Mutating a minibinder against an Inhella DUF1987 protein

The target was a DUF1987 domain-containing protein from Inhella.

Target sequence: MNSLHIEGSVSSPSIHADAERGTLEMAGDSYPENSFELFGPLIDWIEAYFRADDKPLQLRLKLRYLNTSSVKIMMDIFDLLEDQHRSGREVGVLWLYDARNERVAELAEEFKEDCSFPFQIQALAE

Starting binder: GKIYVYVAFKKKSGKYKTIKYSLEEFKKELNSFLLKKFKEFKKNKLKELKFPYKDKDGNDMIITFAIEN

Here is the predicted structure of the unmutated complex.
Amino acid sequence: MNSLHIEGSVSSPSIHADAERGTLEMAGDSYPENSFELFGPLIDWIEAYFRADDKPLQLRLKLRYLNTSSVKIMMDIFDLLEDQHRSGREVGVLWLYDARNERVAELAEEFKEDCSFPFQIQALAE
Amino acid sequence: GKIYVYVAFKKKSGKYKTIKYSLEEFKKELNSFLLKKFKEFKKNKLKELKFPYKDKDGNDMIITFAIEN
């Protein structure tokens, strides 16, 4: 199963998905012009990863601003994780945020509210 | 009071999840339709204006402009 690597831009996150390590890393701001074009490959990768075997998946997030389409995509991703968690797969989220930007933590807490798997929201030291 | 924007996203389950935005945050989302709704909200001095919205990706949501303390 192949890894997925998408470079970030001012308006789109970097995305690094590693099937051997079972990790998905995303960082940056997200307000893309075409969210399907950006996130379609990511959704496809996650679904294929879950079909391939029963290995754990850990998300490491340094996402900051998310426009409404990106928020919806993240809701869908966390729902995929929740489905897998309820079927017995080990999944988890670590969301790292700048301590000076409490808004990111507030948003992350809204996502966490709907999740029953380990979901940690952690301030980065300055 | 301050103006806030609530976006209720419709999940695949049919349940809604609401995210609260400041106006400053949400202005990055404005298109001509949303601007027209915001002008209606301001012109009529409403405390709240709630309306259905579908974005260009086909996501259903309910948007509320509101004044709060």

Nothing was measured at the bench: the structures and all effects on binding are a model's predictions.

1. The first round made Lys56Arg in a binder loop, where the lysine hydrogen-bonded to the backbone of target Glu33. Predicted affinity was essentially unaltered. Arginine formed a salt bridge with Glu33, but binder Asp57 came away from target Phe36, so gain and loss may have cancelled. The starting design remained the baseline.

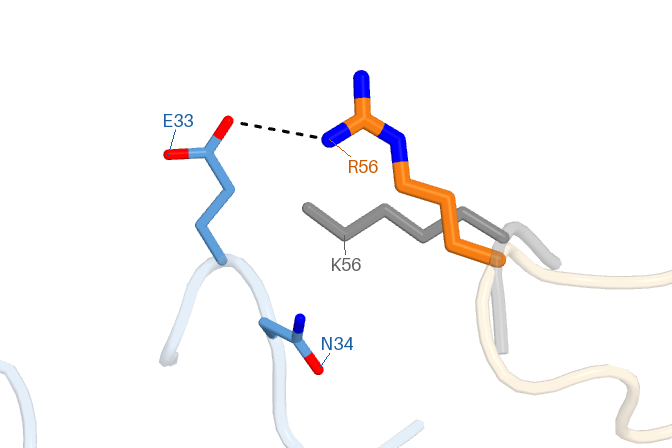
Lys56Arg beside target Glu33 and Asn34, with the old side chain gray, the new one orange and target residues blue. These views use one predicted model apiece and draw its polar contacts as dashes; the description keeps to bonds found in a majority of the models.

2. Asp57Ser changed the next loop residue, which hydrogen-bonded to target Ser35 and lay against Phe36. This binder was predicted to be stronger and became the baseline. Serine gave up Phe36 but bonded to the backbone of Ser35 as well as its side chain. That closer polar fit may have helped, although binder Lys56 lost its backbone bond to target Glu33.

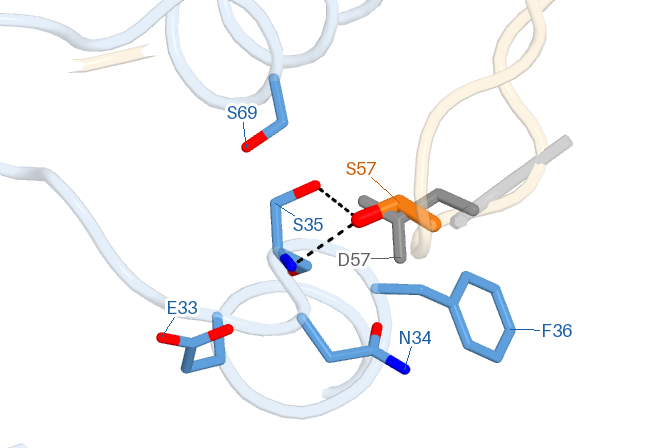
Asp57Ser with target Ser35 and Phe36.

3. Glu29Lys reversed a charge in the binder's first helix. The glutamate rested on target Asn67 and Thr68, hydrogen-bonding to the threonine's backbone and side chain. It amounted to a large downgrade in predicted binding. Lysine found no lasting contact, probably because its amine cannot accept hydrogen bonds as a carboxylate does.

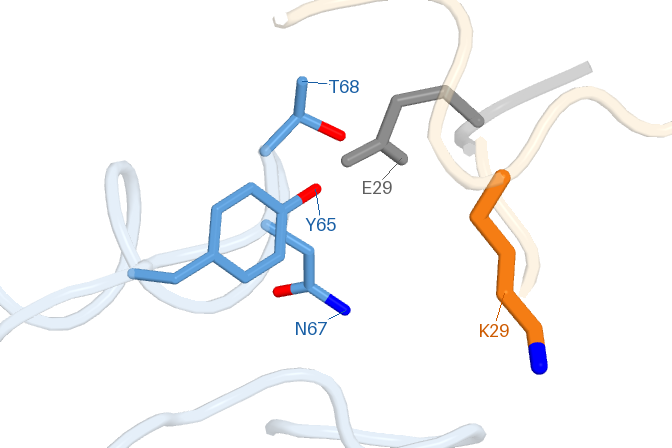
Glu29Lys with target Asn67 and Thr68.

4. Lys11Tyr, in the first strand, replaced a lysine salt-bridged to target Asp79 and Asp114. Taken on its own, it strongly disfavored modelled binding. Tyrosine lay against target Met75 and hydrogen-bonded to Asp114, while binder Lys17 and Ile19 lost their packing on Met75. A neutral ring was presumably a poor substitute for a cation between these acids, and may have crowded its neighbours.

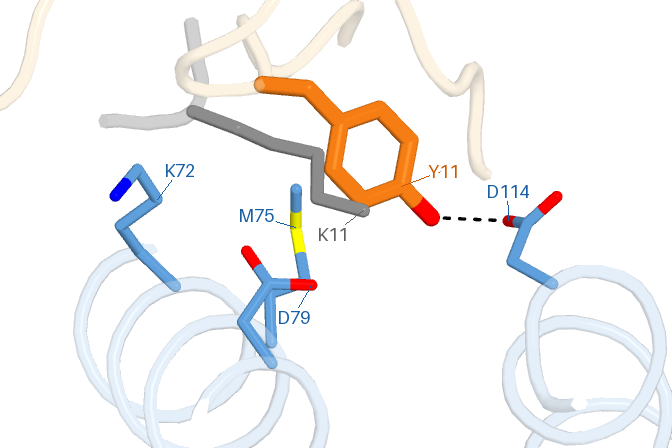
Lys11Tyr among target Met75, Asp79 and Asp114.

5. Glu29Asn returned to the glutamate bonded to target Thr68. Computed affinity stayed about the same, and so did the baseline. Asparagine preserved the hydrogen bonds and the packing on target Asn67 and Thr68, suggesting that this position needed an acceptor more than a negative charge.

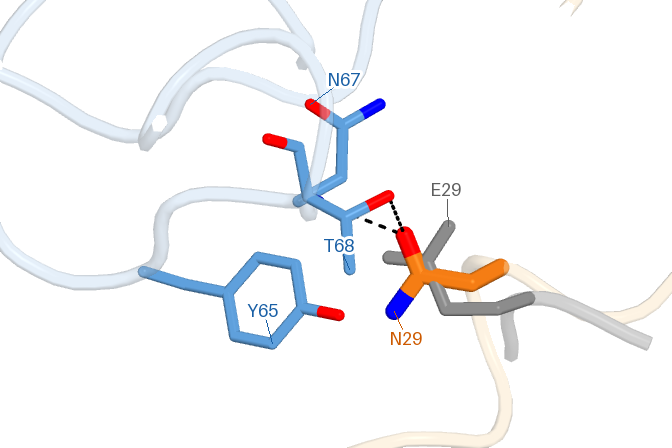
Glu29Asn with target Asn67 and Thr68.

6. This round combined Ile19Asp, Lys56Thr and Ser57Gln. Ile19, in the second strand, packed against target Met75, Leu107 and Glu110; Lys56 by now formed a salt bridge with target Glu33, and Ser57 bonded to Ser35. The binder was predicted to be far weaker than the baseline. Asp19 put a negative charge beside target Glu110, Thr56 lost contact, and Gln57 shifted to target Phe36. Salt bridges from binder Lys11 to target Asp79 and binder Lys17 to target Glu113 also broke. An acid on a hydrophobic patch was the obvious suspect, but it was not tested alone.

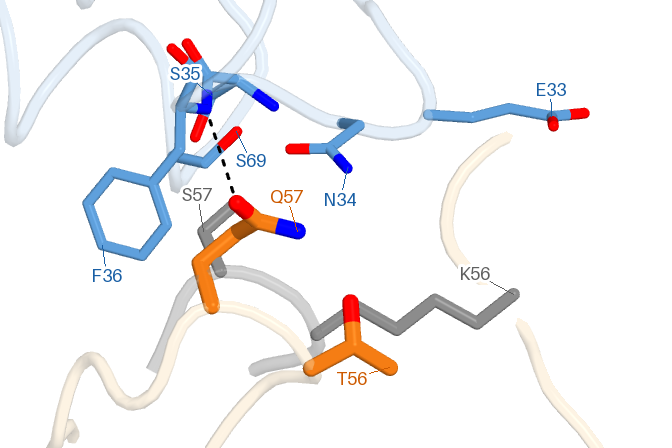
Ser57Gln and Lys56Thr near target Glu33, Ser35 and Phe36.

7. Lys11Arg, Glu29Gln and Ser57Asp altered the residues gripping target Asp79 and Asp114, Thr68, and Ser35, respectively. Together they were a downgrade to predicted binding. Arginine kept the salt bridges and glutamine the bonds to Thr68, while aspartate lost the Ser35 backbone bond. Binder Lys17 also packed less against target Glu110 and Asp114. Several small losses may have added up.

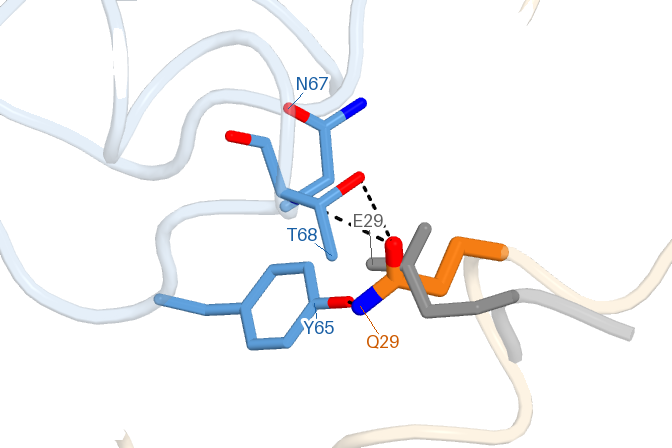
Glu29Gln with target Tyr65, Asn67 and Thr68.

8. Lys11Arg came next with Tyr21Ala and Lys28Arg. Lys11 paired with the target's acids, Tyr21 in the second strand sat against target Thr68, and Lys28 in the first helix leaned on target Tyr65. The set strongly disfavored binding in the model. Arg11 retained the salt bridges and added packing on target Met75, but Ala21 and Arg28 only grazed the target. Lost packing at those positions seemed the likelier cause.

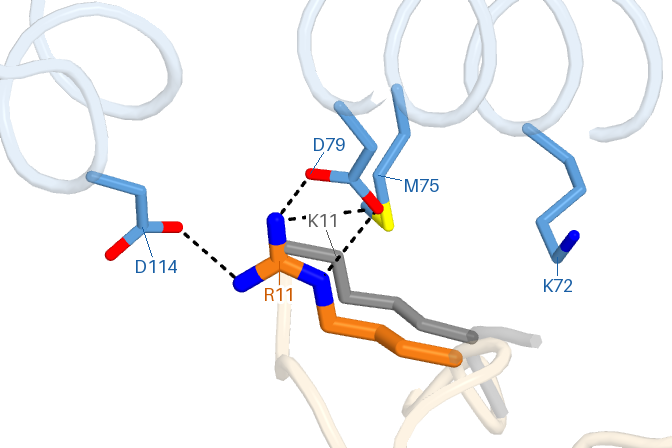
Lys11Arg with target Met75, Asp79 and Asp114.

9. Lys11Arg was then joined by Lys28Tyr and Ser57Val, at residues that had touched target Asp79 and Asp114, Tyr65, and Ser35, respectively. Predicted affinity fell. Arginine again held the acids, but Tyr28 made no stable contact, and valine, with no polar side-chain group, merely rested on target Phe36. Either loss could have contributed.

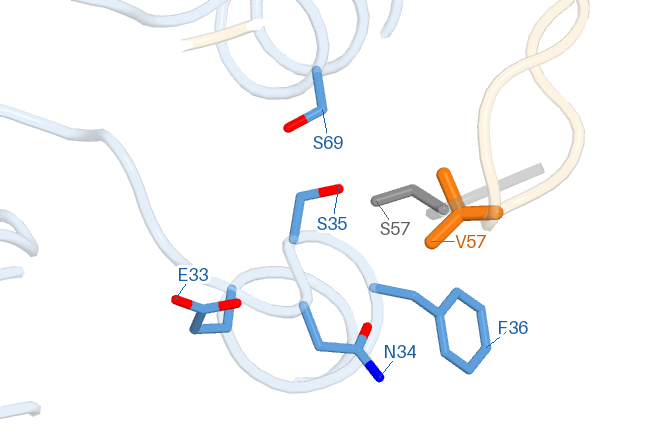
Ser57Val with target Ser35 and Phe36.

10. Asp55Thr changed a third-strand residue that only brushed target Ser69. The mutant was computed to bind more weakly than the baseline. Threonine was just as marginal, near target Thr68, though binder Ile19 stopped packing on target Glu110. The contacts offered no clear explanation.

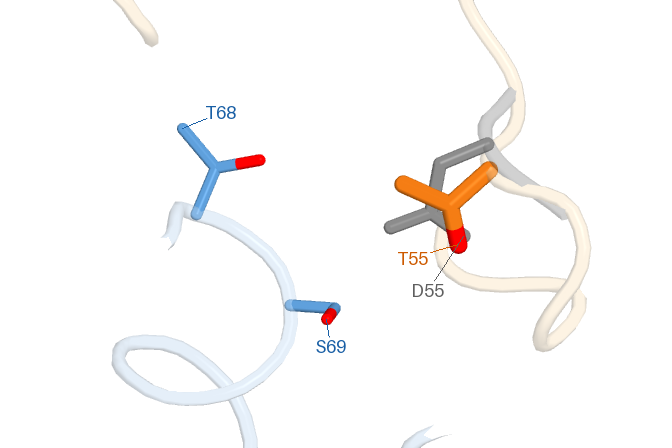
Asp55Thr near target Thr68 and Ser69.

11. Glu29Leu, Lys56Ile and Asn59Thr replaced the partners of target Thr68, Glu33 and Lys72, the last of these in the binder's fourth strand. The result was a large predicted downgrade. Leucine still packed on target Asn67 and Thr68 but could not hydrogen-bond, isoleucine scarcely reached Glu33, and threonine stayed on Lys72. Losing the bonds to Thr68 fitted round 3, though the Glu33 salt bridge went too.

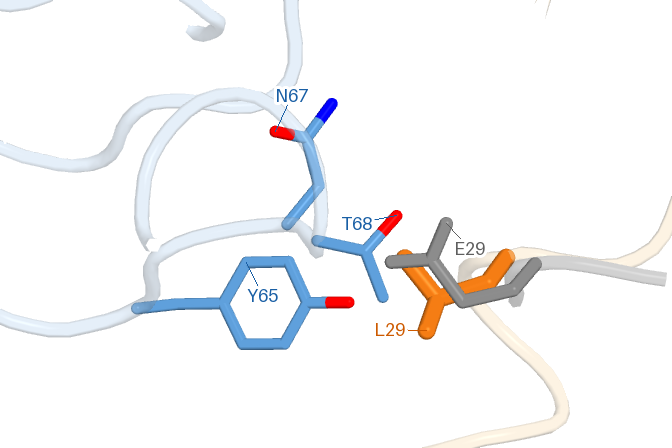
Glu29Leu with target Asn67 and Thr68.

12. This round made Phe9Trp, Glu25Tyr and Asp55Asn. Phe9, in the first strand, lay across the target helix at Thr68, Val71, Lys72 and Met75. Glu25, in the first helix, formed a salt bridge with target Arg103, and Asp55 skimmed target Ser69. In combination they appeared to disfavor predicted binding heavily. Tryptophan kept the ring's contacts and every new side chain made a hydrogen bond, but the Arg103 salt bridge vanished and binder Ile19 left target Met75. The new bonds perhaps could not pay for the lost charge pair and disturbed packing.

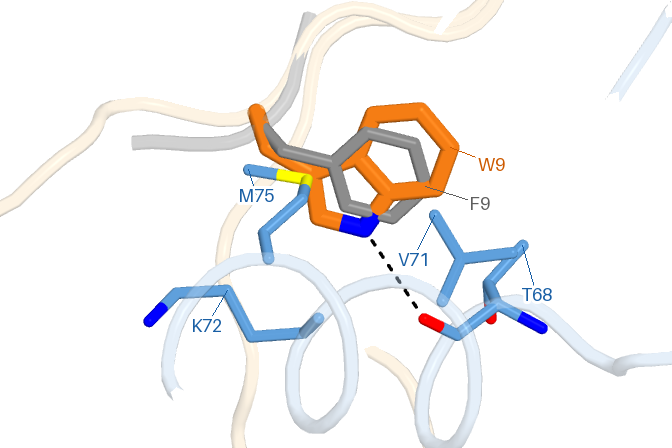
Phe9Trp against target Thr68, Val71, Lys72 and Met75.

13. Tyr21Phe, Glu25Asp and Lys56Ser changed residues contacting target Thr68, Arg103 and Glu33, respectively. Modelled affinity declined. Phenylalanine extended its packing to target Val71 and aspartate kept the Arg103 salt bridge, but Ser56 lost contact and binder Lys20 lost its backbone hydrogen bond to Arg103. The shorter acid may have shifted that arginine, although no mutation was isolated.

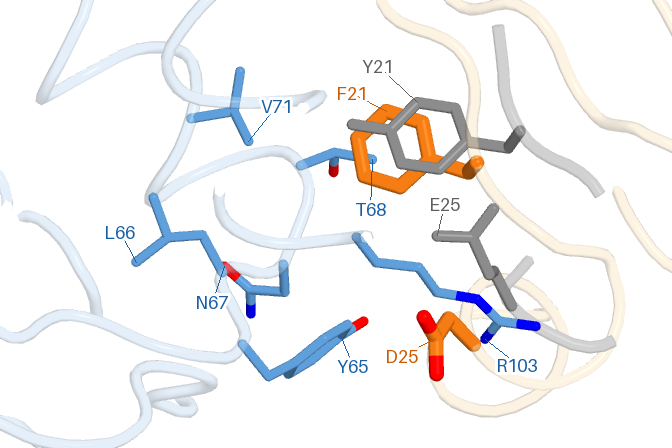
Tyr21Phe and Glu25Asp near target Tyr65, Thr68, Val71 and Arg103.

14. Lys10Gln, Tyr21Phe and Asn59Gln followed. Lys10 was at the fringe of target Lys72, Tyr21 rested on target Thr68, and Asn59 packed against Lys72. This binder was predicted to be weaker than the baseline. Gln10 stayed peripheral, while Phe21 added target Val71 and Gln59 added target Phe36. With contacts gained rather than lost, the interface did not explain the drop.

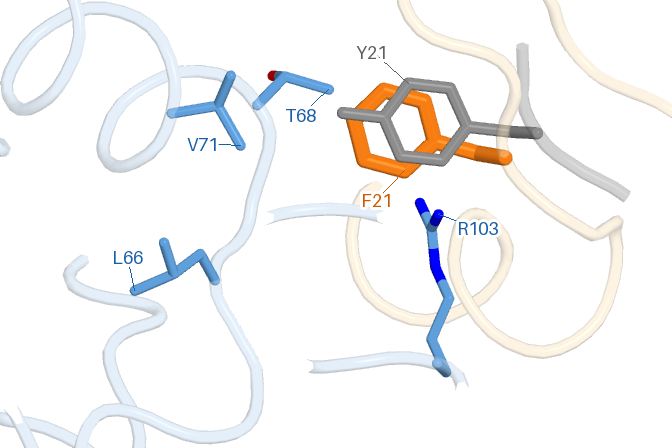
Tyr21Phe with target Thr68 and Val71.

15. Phe9Tyr, Glu29Asp and Ser57Asp altered the ring on the target helix, the acid bonded to target Thr68 and the serine bonded to target Ser35. The combination was an upgrade to predicted binding and became the baseline. Tyrosine kept the ring's packing, Asp29 kept the Thr68 hydrogen bonds, and Asp57, restoring the starting residue, still bonded to Ser35. Nearby, binder Glu25 gained a backbone bond to target Tyr65, binder Phe26 met target Thr68, and binder Lys28 reached target Tyr31. The shorter acid may have let the helix settle closer, but similar contacts arose in rounds without a gain, and no single mutation could be credited.

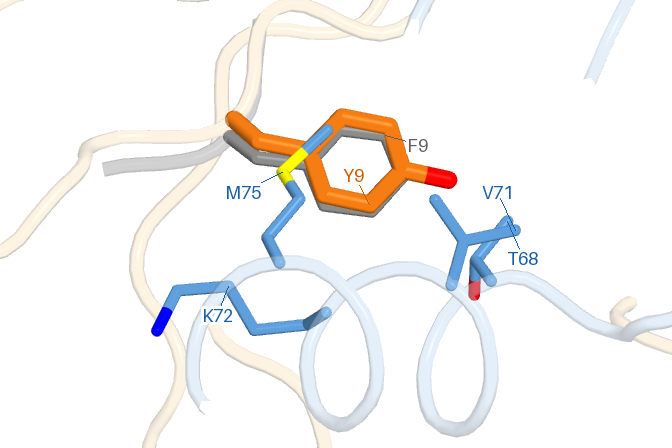
Phe9Tyr against target Thr68, Val71, Lys72 and Met75.

16. Tyr21Phe, Lys28Phe and Asp57Asn were made on the new baseline. Tyr21 now hardly touched target Val71 and Arg103, Lys28 lay against target Tyr31 and Tyr65, and Asp57 bonded to target Ser35. Together they appeared neutral for predicted binding and were not kept. Phe21 packed on target Thr68 and Val71, Phe28 retained the tyrosine contacts, and Asn57 added bonds to the backbone of target Ser35 and Phe36. These positions seemed to tolerate the changes without profiting from them.

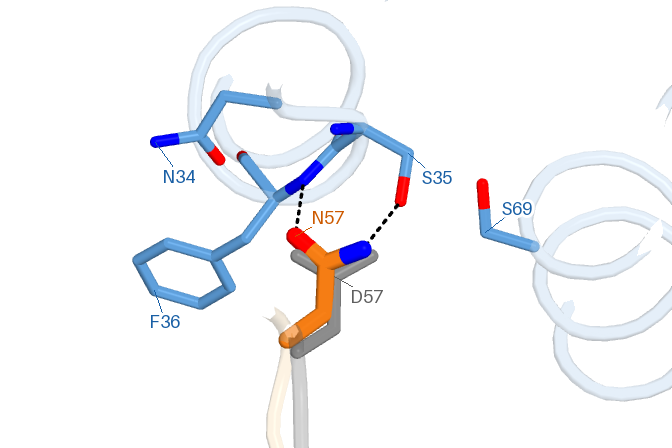
Asp57Asn with target Ser35 and Phe36.

The best design came from round 15. It had a confidently modelled interface and was predicted to bind better than the start, from which it differed only by Phe9Tyr and Glu29Asp.

Final binder: GKIYVYVAYKKKSGKYKTIKYSLEEFKKDLNSFLLKKFKEFKKNKLKELKFPYKDKDGNDMIITFAIEN

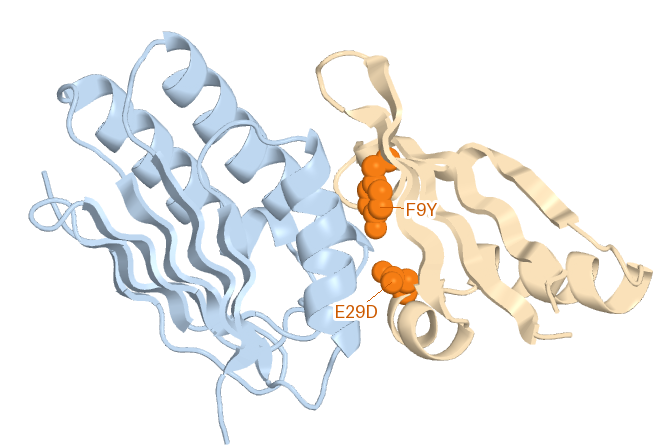
The final complex, with the target pale blue, the binder pale orange and side chains that differ from the start as orange spheres.

For this target, the predictions favor a hydrophobic centre with matched charges around it. Binder position 9 suits a tyrosine or phenylalanine lying across target Thr68, Val71, Lys72 and Met75, alongside binder Ile19 on target Met75 and Leu107. Binder Lys11 and Lys17 supply positive charge for target Asp79, Glu110, Glu113 and Asp114, and binder Glu25 pairs with target Arg103. Position 29 wants a hydrogen-bond acceptor for target Thr68, and position 57 a small polar side chain for target Ser35.

The clearest things to avoid, by the same predictions, are lysine at binder position 29 and tyrosine in place of Lys11. An acid at 19, alanine at 21, leucine at 29 and large rings at 9 and 25 also look unfavorable, though they were tried only in combinations. Preserving the existing salt bridges and hydrogen bonds generally looks more valuable than adding contacts.